# Shaping a minibinder against phosphoglycerate mutase

The starting design is a 70-residue minibinder that lays its third strand alongside a strand of its target, phosphoglycerate mutase from Acetobacteraceae, and covers a neighbouring helix with side chains. Every structure and binding outcome here is computed, not measured.

Target sequence: MQSFPVLLVRHAPVLLPDGICYGRQDVALRPGWEKIVSGLSVLAKGTVCRVLYSSPARRCREMAQRLAQATGMELRVDQRLSELDFGQWEGLRWQDIERQHLDEWAKDPSGFAPPEGESGLALCHRITDFWHDMYHKGEAACVLSHGGPLRILSALAAGEKPELLAPSIPQGFARLFMVEQTT

Starting binder: MKSEAERGREFVEENYEKIDFSKVYPVYFPEEDVYLIVKPVKENGKPYLEVVIAKNEEELEELYEKLKKR

Folding the sequences together gives this model.
């Protein structure tokens, strides 16, 4: 039995008005995100992370490219790390989404999918698949992604069952786990 | 202030199991001009470190006080 560090990172705050739903839609990072990358660089070096996994979203890739340059980590962009596809909800204010759909989502976050979007179960499957691939490699790793994926990854890193209703890690925050690898 | 920062750094660099889970560790890296707050968390699963990057000393103090209360 051995352990390796996993540093889970949610992208820095984005440049959008409060209350806008977004997932796959590209949004820009709020100015000042470079300082967050500087802090992450110190943290990644201190834990000797060798690989940086990133969501393909621009808000993650921009941070990841700068972080990889600062640390020398091998950057691997992985589409499984994308945020939930909110489908027809993308770009709407949360207050403008049909109440019936929001109520259905609240009742069944695993099974409900926004129109033309992705269910929580589908998200959980692709993130769990990513986790198993990374876990088997056992490399010290940094993972840069979004609220939905990181909620699932945090539970897996802690050895717990993922829960889709759990609070999300705040934007610009990181969590460092020492993950135990069994045979 | 610096002694608490040193404990946070020690946790990140040396030994995860020796950390005091009742404390919050502000850390300053002078060469990089980087402010971190490290909060050890031990709840239902395996423990982890929650890390927040502050933009400056003022934000560091604000975040430190918030995180101490949790």
């Amino acid at each position: 039995m051995q352990s390796f560090p996993v540093l889970l990172v949610r992208h820095a705050p984005v440049l959008l008005p409060d209350g806008i739903c977004y997932g796959r839609q590209d949004v820009a990072l709020r100015p000042g995100w470079e300082k967050i990358v500087s802090g992450l660089s110190v943290l990644a070096k201190g834990t000797v992370c060798r690989v940086l996994y990133s969501s393909p979203a621009r808000r993650c890739r921009e941070m990841a490219q700068r972080l990889a340059q600062a640390t020398g980590m091998e950057l691997r962009v992985d589409q499984r790390l994308s945020e939930l596809d909110f489908g027809q909800w993308e770009g709407l204010r949360w207050q403008d989404i049909e109440r019936q759909h929001l109520d259905e989502w609240a009742k069944d976050p695993s099974g409900f999918a926004p129109p033309e979007g992705e269910s929580g179960l589908a998200l959980c499957h692709r993130i769990t698949d990513f986790w198993h691939d990374m876990y088997h490699k056992g490399e010290a790793a940094c993972v840069l992604s979004h609220g939905g994926p990181l909620r699932i990854l945090s539970a897996l890193a802690a050895g717990e069952k993922p829960e889709l209703l759990a609070p999300s890690i705040p934007q610009g925050f990181a969590r460092l786990f020492m993950v135990e690898q069994t045979t | 202030m610096k002694s608490e920062a040193e404990r946070g750094r020690e946790f990140v660099e040396e030994n995860y199991e020796k950390i005091d889970f009742s404390k919050v560790y502000p850390v300053y890296f002078p060469e990089e001009d980087v402010y971190l707050i490290v909060k050890p968390v031990k709840e239902n699963g395996k423990p982890y470190l929650e890390v927040v990057i502050a933009k400056n000393e003022e934000e560091l103090e604000e975040l430190y006080e918030k995180l101490k209360k949790r």

Binder Leu49 and Val51 form backbone hydrogen bonds with target Leu176 and Ala174, while binder Val34, Leu36 and Ile53 gather around Gly39 of the target helix. Each candidate mutates the reference, the best binder so far, and its mutations carry forward only if it becomes the new reference.

## The target helix and the strand beside it

What do E32L, V34L, L49V and K55R do?

Prediction: The modelled interface deteriorates, and the binder shifts. Its shorter Val49 keeps the backbone bond to target Leu176 but stops packing against it, while binder positions 32 and 34 draw back from target Val42.

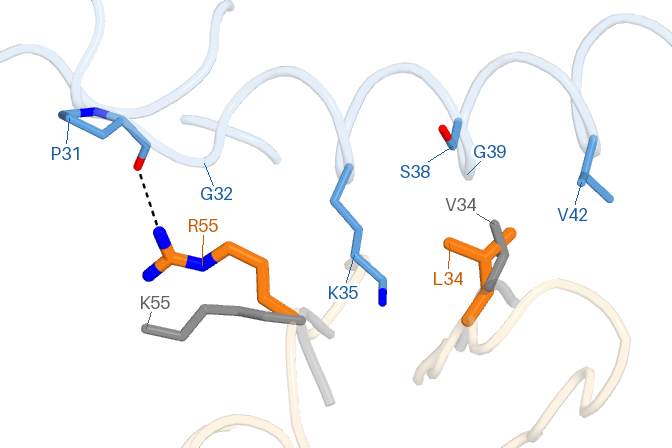
V34L and K55R near target Lys35, Ser38 and Val42, with old side chains gray, new ones orange and target residues blue. Only one of the repeated predictions is pictured each time, with dashes for its possible hydrogen bonds; the text counts only contacts that most of the models share.

How do F29E, E32D, N44M and E50Q fare?

Prediction: This candidate is expected to be a weaker binder. Its uncharged Gln50 still rests on target Phe173 but loses the salt bridge to target Arg175. F29E also puts a charge against nonpolar target Val42, another possible cost.

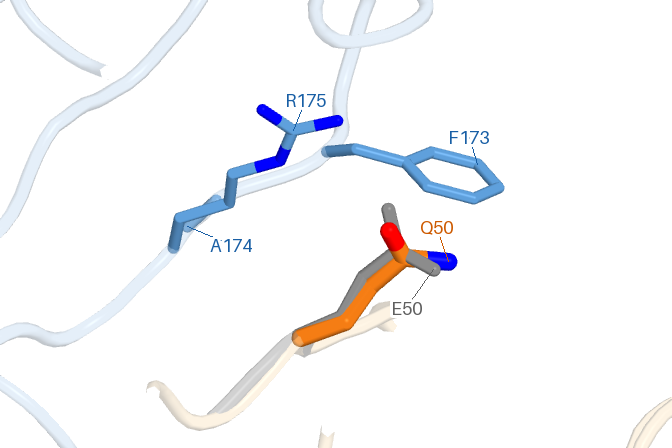
E50Q beside target Phe173 and Arg175.

What follows from V12G, D33W and V51M?

Prediction: Predicted binding is greatly reduced. The binder cannot be placed reliably, so its new contacts are unknown. In the reference, both valines pack against target Leu43, and binder Asp33 pairs with the charge of target Lys35.

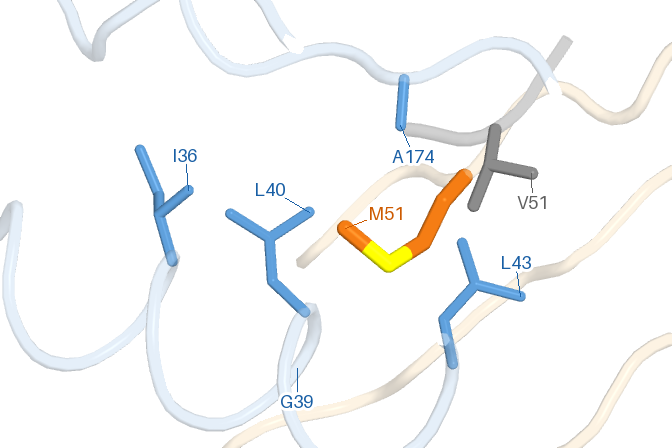
V51M near target Leu40, Leu43 and Ala174.

What about E32V, V34Q and K46V?

Prediction: The set is predicted to be strongly deleterious. Binder Val46 lacks the lysine's backbone bond to target Ala158 and salt bridge to target Glu180. Packing on target Val42 also fades at binder positions 32 and 34.

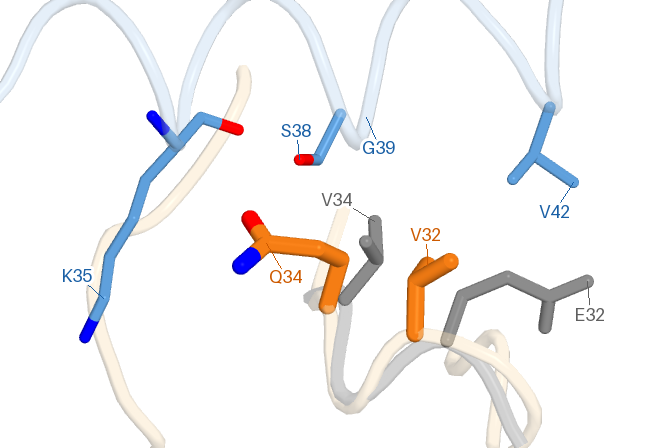
V34Q and E32V along target Lys35, Ser38 and Val42.

How does the binder respond to V12Y, E32V, K46F and E50I?

Prediction: The modelled interface deteriorates sharply. Binder Phe46 finds packing on target Ala157 and Phe177, but the salt bridges to target Glu180 and Arg175 disappear. Binder Tyr12 also loses the valine's contact with target Leu43.

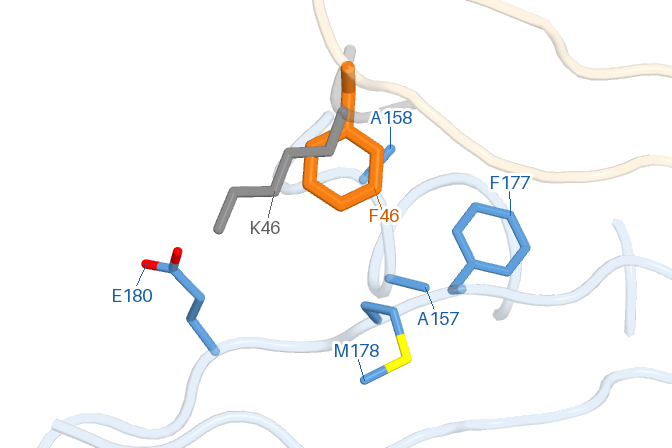
K46F among target Ala157, Ala158, Phe177 and Glu180.

What comes of Y16H, D33T, L36F and K55R?

Prediction: A much weaker binder is expected. Its Thr33 hydrogen-bonds to target Lys35 without forming a salt bridge, and its His16 leaves target Met178. The bulkier binder Phe36 trades target Gly39 for Val42 and Leu43.

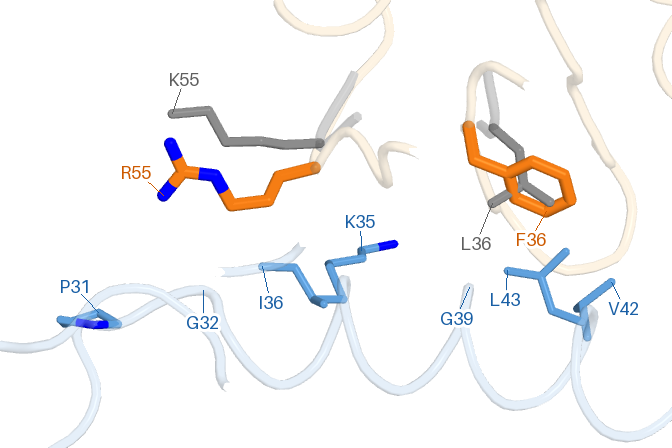
K55R and L36F near target Gly32, Lys35, Val42 and Leu43.

## Around the ends of the binder's third strand

What happens with F29N, K46A, Y48Q and K55R?

Prediction: Predicted binding is essentially unchanged. The binder adopts a different pose in which none of the mutated residues holds a lasting target contact, so the result says little about their worth in the original arrangement.

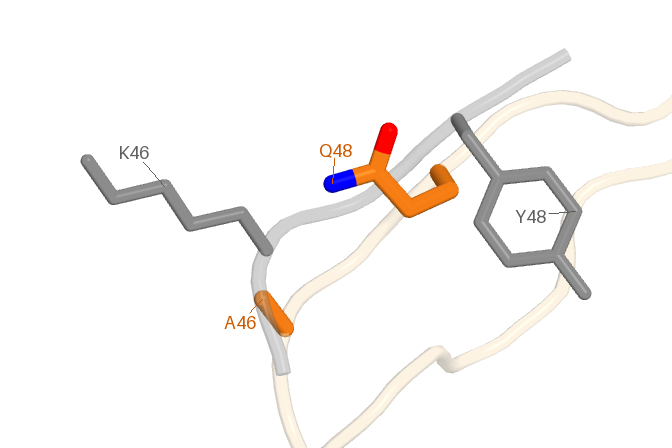
K46A and Y48Q, with the old binder superimposed on the new pose.

What is the effect of F29Y, D33T, K46L and A54I?

Prediction: These mutations are predicted to be highly deleterious. No dependable pose emerges. Removing the charged partners of target Lys35 and Glu180 may contribute.

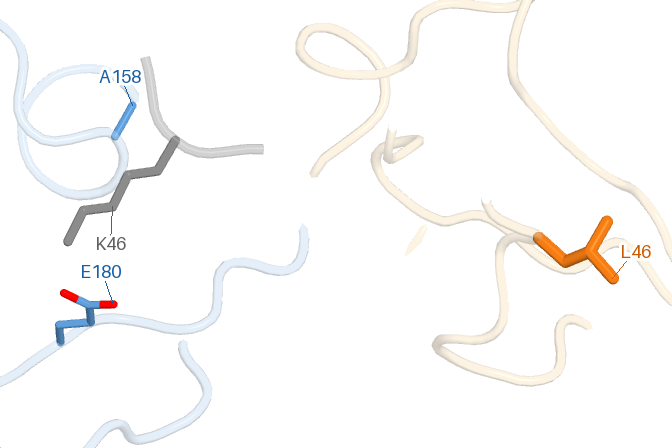
K46L, overlaid on the reference pose, near target Ala158 and Glu180.

Where do F11L, K55A and L67I lead?

Prediction: Predicted binding is improved, and this becomes the reference. Binder Ala55 settles against target Lys35, which the lysine only grazed; removing a like charge may help. In the binder's second helix, Ile67 gains target Phe173 and Lys66 gains target Pro170. Binder Val34 moves from target Ser38 and Gly39 to Lys35, while position 11 stays outside the interface. No single mutation can take the credit.

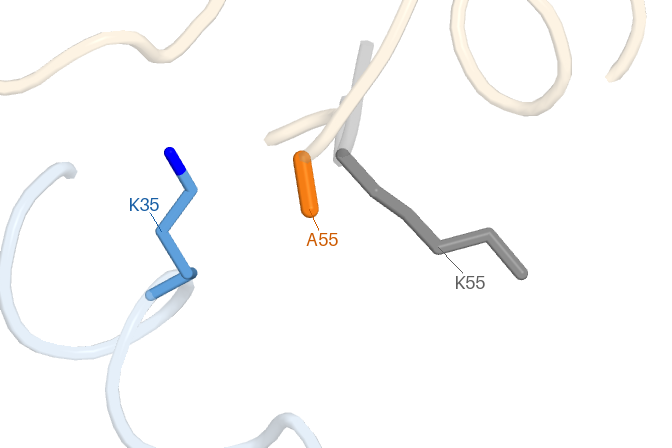
K55A beside target Lys35.

## Along the paired strands and the binder's second helix

What do G45K, Y48T, V52M and I53S bring?

Prediction: This candidate is expected to bind far more weakly. Its placement is uncertain. In the reference, binder Ile53 nestles against target Ile36, Gly39 and Leu40, a nonpolar patch that a small, polar serine would probably cover poorly.

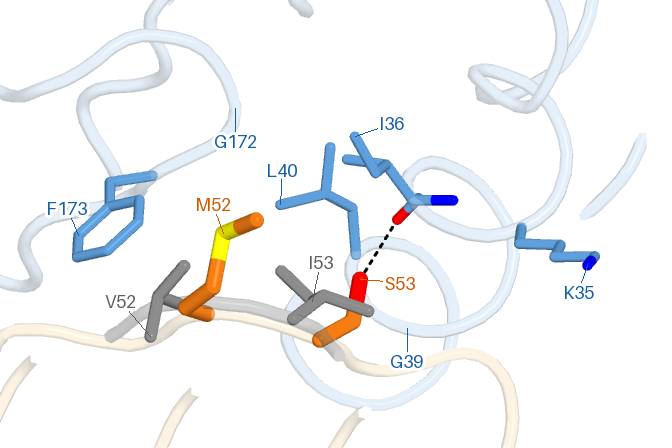
I53S and V52M near target Ile36, Leu40 and Phe173.

How do E32W, K46N and K66V compare?

Prediction: The trio is predicted to be neutral. Binder Asn46 exchanges the salt bridge with target Glu180 for hydrogen bonds to the target backbone at Ala157 and Met178, perhaps a fair trade. Binder Trp32 keeps the glutamate's packing partners, while binder Val66 loses target Pro170.

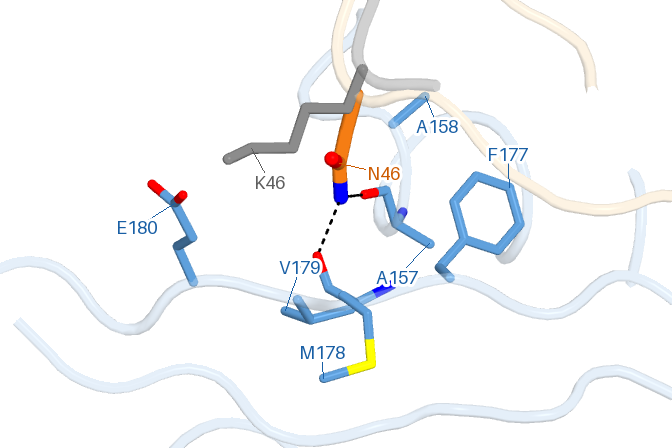
K46N among target Ala157, Met178 and Glu180.

What results from Y16E, Y48W, V51R and R70W?

Prediction: Predicted binding is severely reduced. There is no trustworthy pose to explain why, though a charged arginine seems ill suited to the place where binder Val51 meets target Leu43.

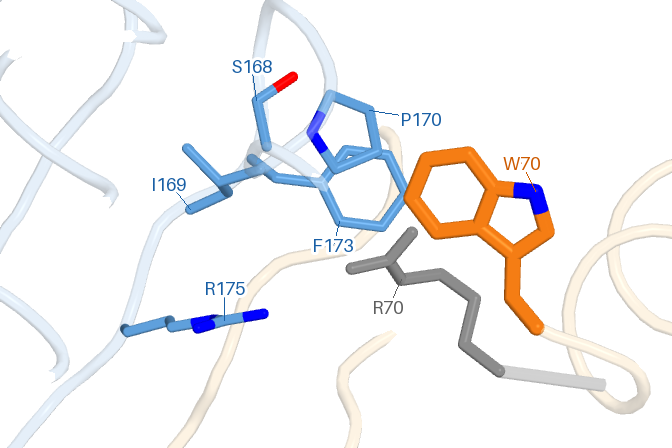
R70W, overlaid on the reference pose, near target Pro170 and Arg175.

What if the mutations are N44Y, V51M and V52N?

Prediction: The modelled interface deteriorates greatly. Binder Tyr44 and Met51 both touch more of the target, yet packing elsewhere on target Ser38, Gly39 and Pro170 is lost. Their bulk may disturb the fit, and polar binder Asn52 may suit target Phe173 less well than valine does.

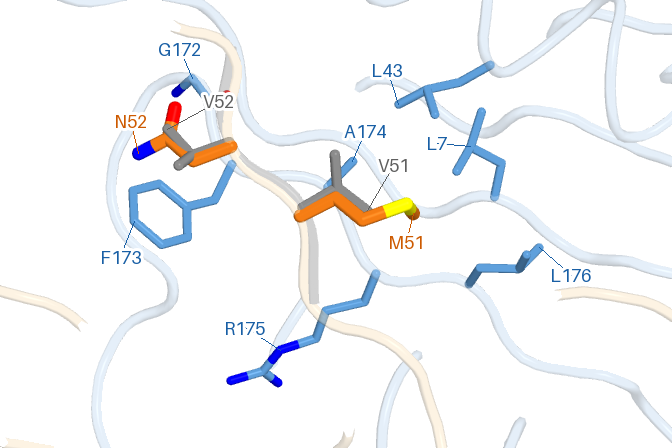
V51M and V52N near target Leu43, Phe173 and Leu176.

## The nonpolar face of the target helix

How do V34D, P47V and K66W affect the complex?

Prediction: A far weaker binder is expected. No clear pose is found, so the cause is uncertain. V34D adds a charge at a packing position, and K66W sets a large ring where lysine lay against target Pro170 and Phe173.

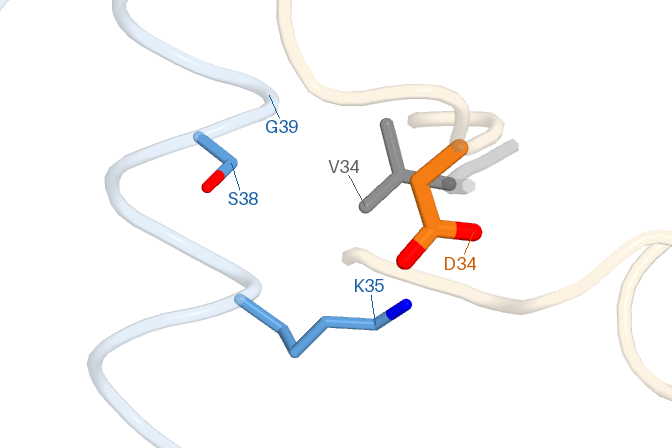
V34D, overlaid on the reference pose, near target Lys35, Ser38 and Gly39.

What do V12I, K18R, V34L and Y48F yield?

Prediction: Predicted binding is about the same. Binder Ile12 moves from target Leu43 to Thr47 and Leu176, and binder Leu34 from target Lys35 to Ser38 and Gly39. Binder Phe48 retains packing on target Arg175 and Phe177, suggesting that the tyrosine hydroxyl is dispensable.

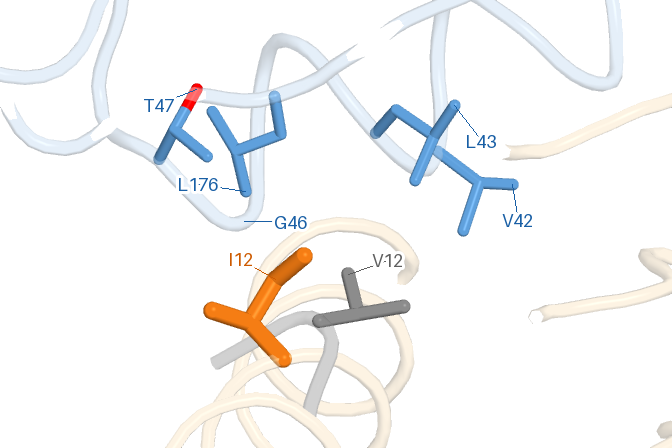
V12I near target Leu43, Thr47 and Leu176.

How do L49N, V51I and A55R turn out?

Prediction: The combination is predicted to be neutral. Binder Ile51 preserves the valine's contacts. Binder Arg55 adds hydrogen bonds to target Gly32 and Lys35, possibly offsetting the packing on target Leu176 that L49N gives up.

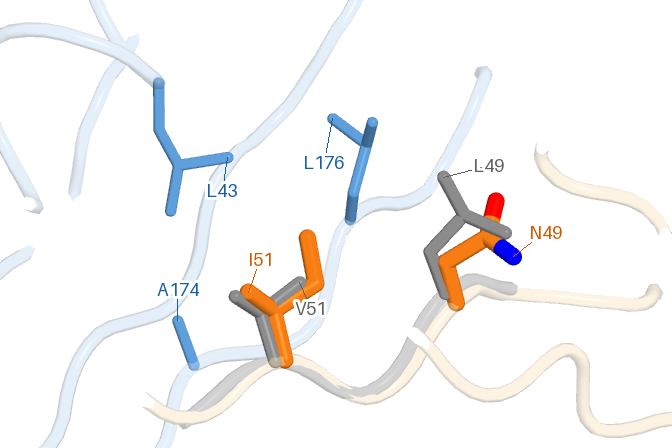
V51I and L49N beside target Leu43, Ala174 and Leu176.

What happens with R7L, V34L, Y48F and V51I?

Prediction: The modelled interface improves, making this the new reference. The longer binder Leu34 spans target Lys35, Ser38 and Gly39, whereas valine reached only Lys35. Binder Phe48 and Ile51 keep their predecessors' contacts, position 7 has no stable target partner, and binder Asp33 loses its salt bridge. Fuller coverage of the helix may help, but V34L, Y48F and V51I all appear in neutral candidates too, so the gain belongs to the set.

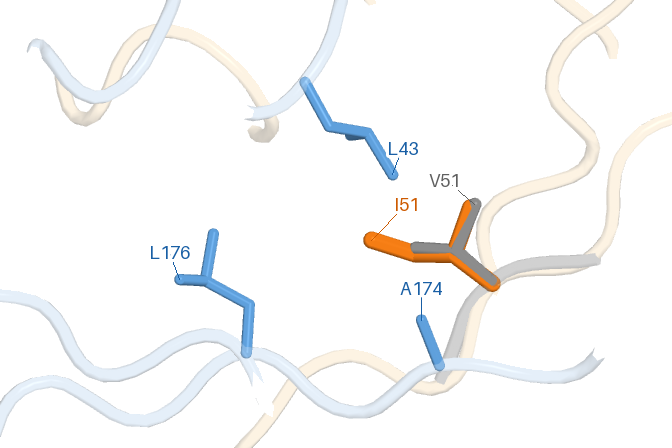
V51I beside target Leu43, Ala174 and Leu176.

## The whole interface

The best design overall carries R7L, F11L, V34L, Y48F, V51I, K55A and L67I.

Final binder: MKSEAELGRELVEENYEKIDFSKVYPVYFPEEDLYLIVKPVKENGKPFLEIVIAANEEELEELYEKIKKR

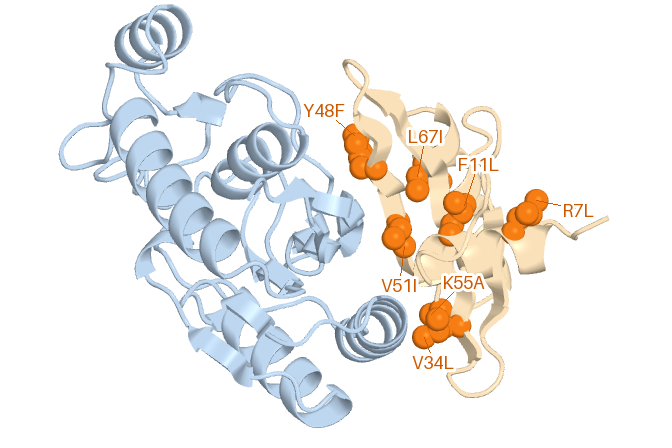
The final complex, with the target pale blue, the binder pale orange and side chains that differ from the start as orange spheres.

The predictions favor a binder strand whose positions 49 and 51 pair with the target backbone, supported by nonpolar side chains of moderate size. On the binder, that means Leu49 against target Leu176, valine or isoleucine at 51 against target Leu43, and Leu34, Leu36 and Ile53 around target Gly39, whose lack of a side chain allows close approach.

They also favor phenylalanine or tyrosine at binder position 48 over target Arg175 and Phe177, with binder Glu50 supplying a countercharge to that arginine. Binder Val52 and Ile67 cover target Phe173, and the small binder Ala55 fits beside target Lys35. Binder position 46 appears best served, in this pose, by lysine or asparagine, which can hydrogen-bond to the target.

The predictions disfavor sets that put long side chains at binder position 51, polar ones at 34, 52 or 53, or uncharged ones at 50. Since every mutation is tested alongside others, these preferences remain inferences.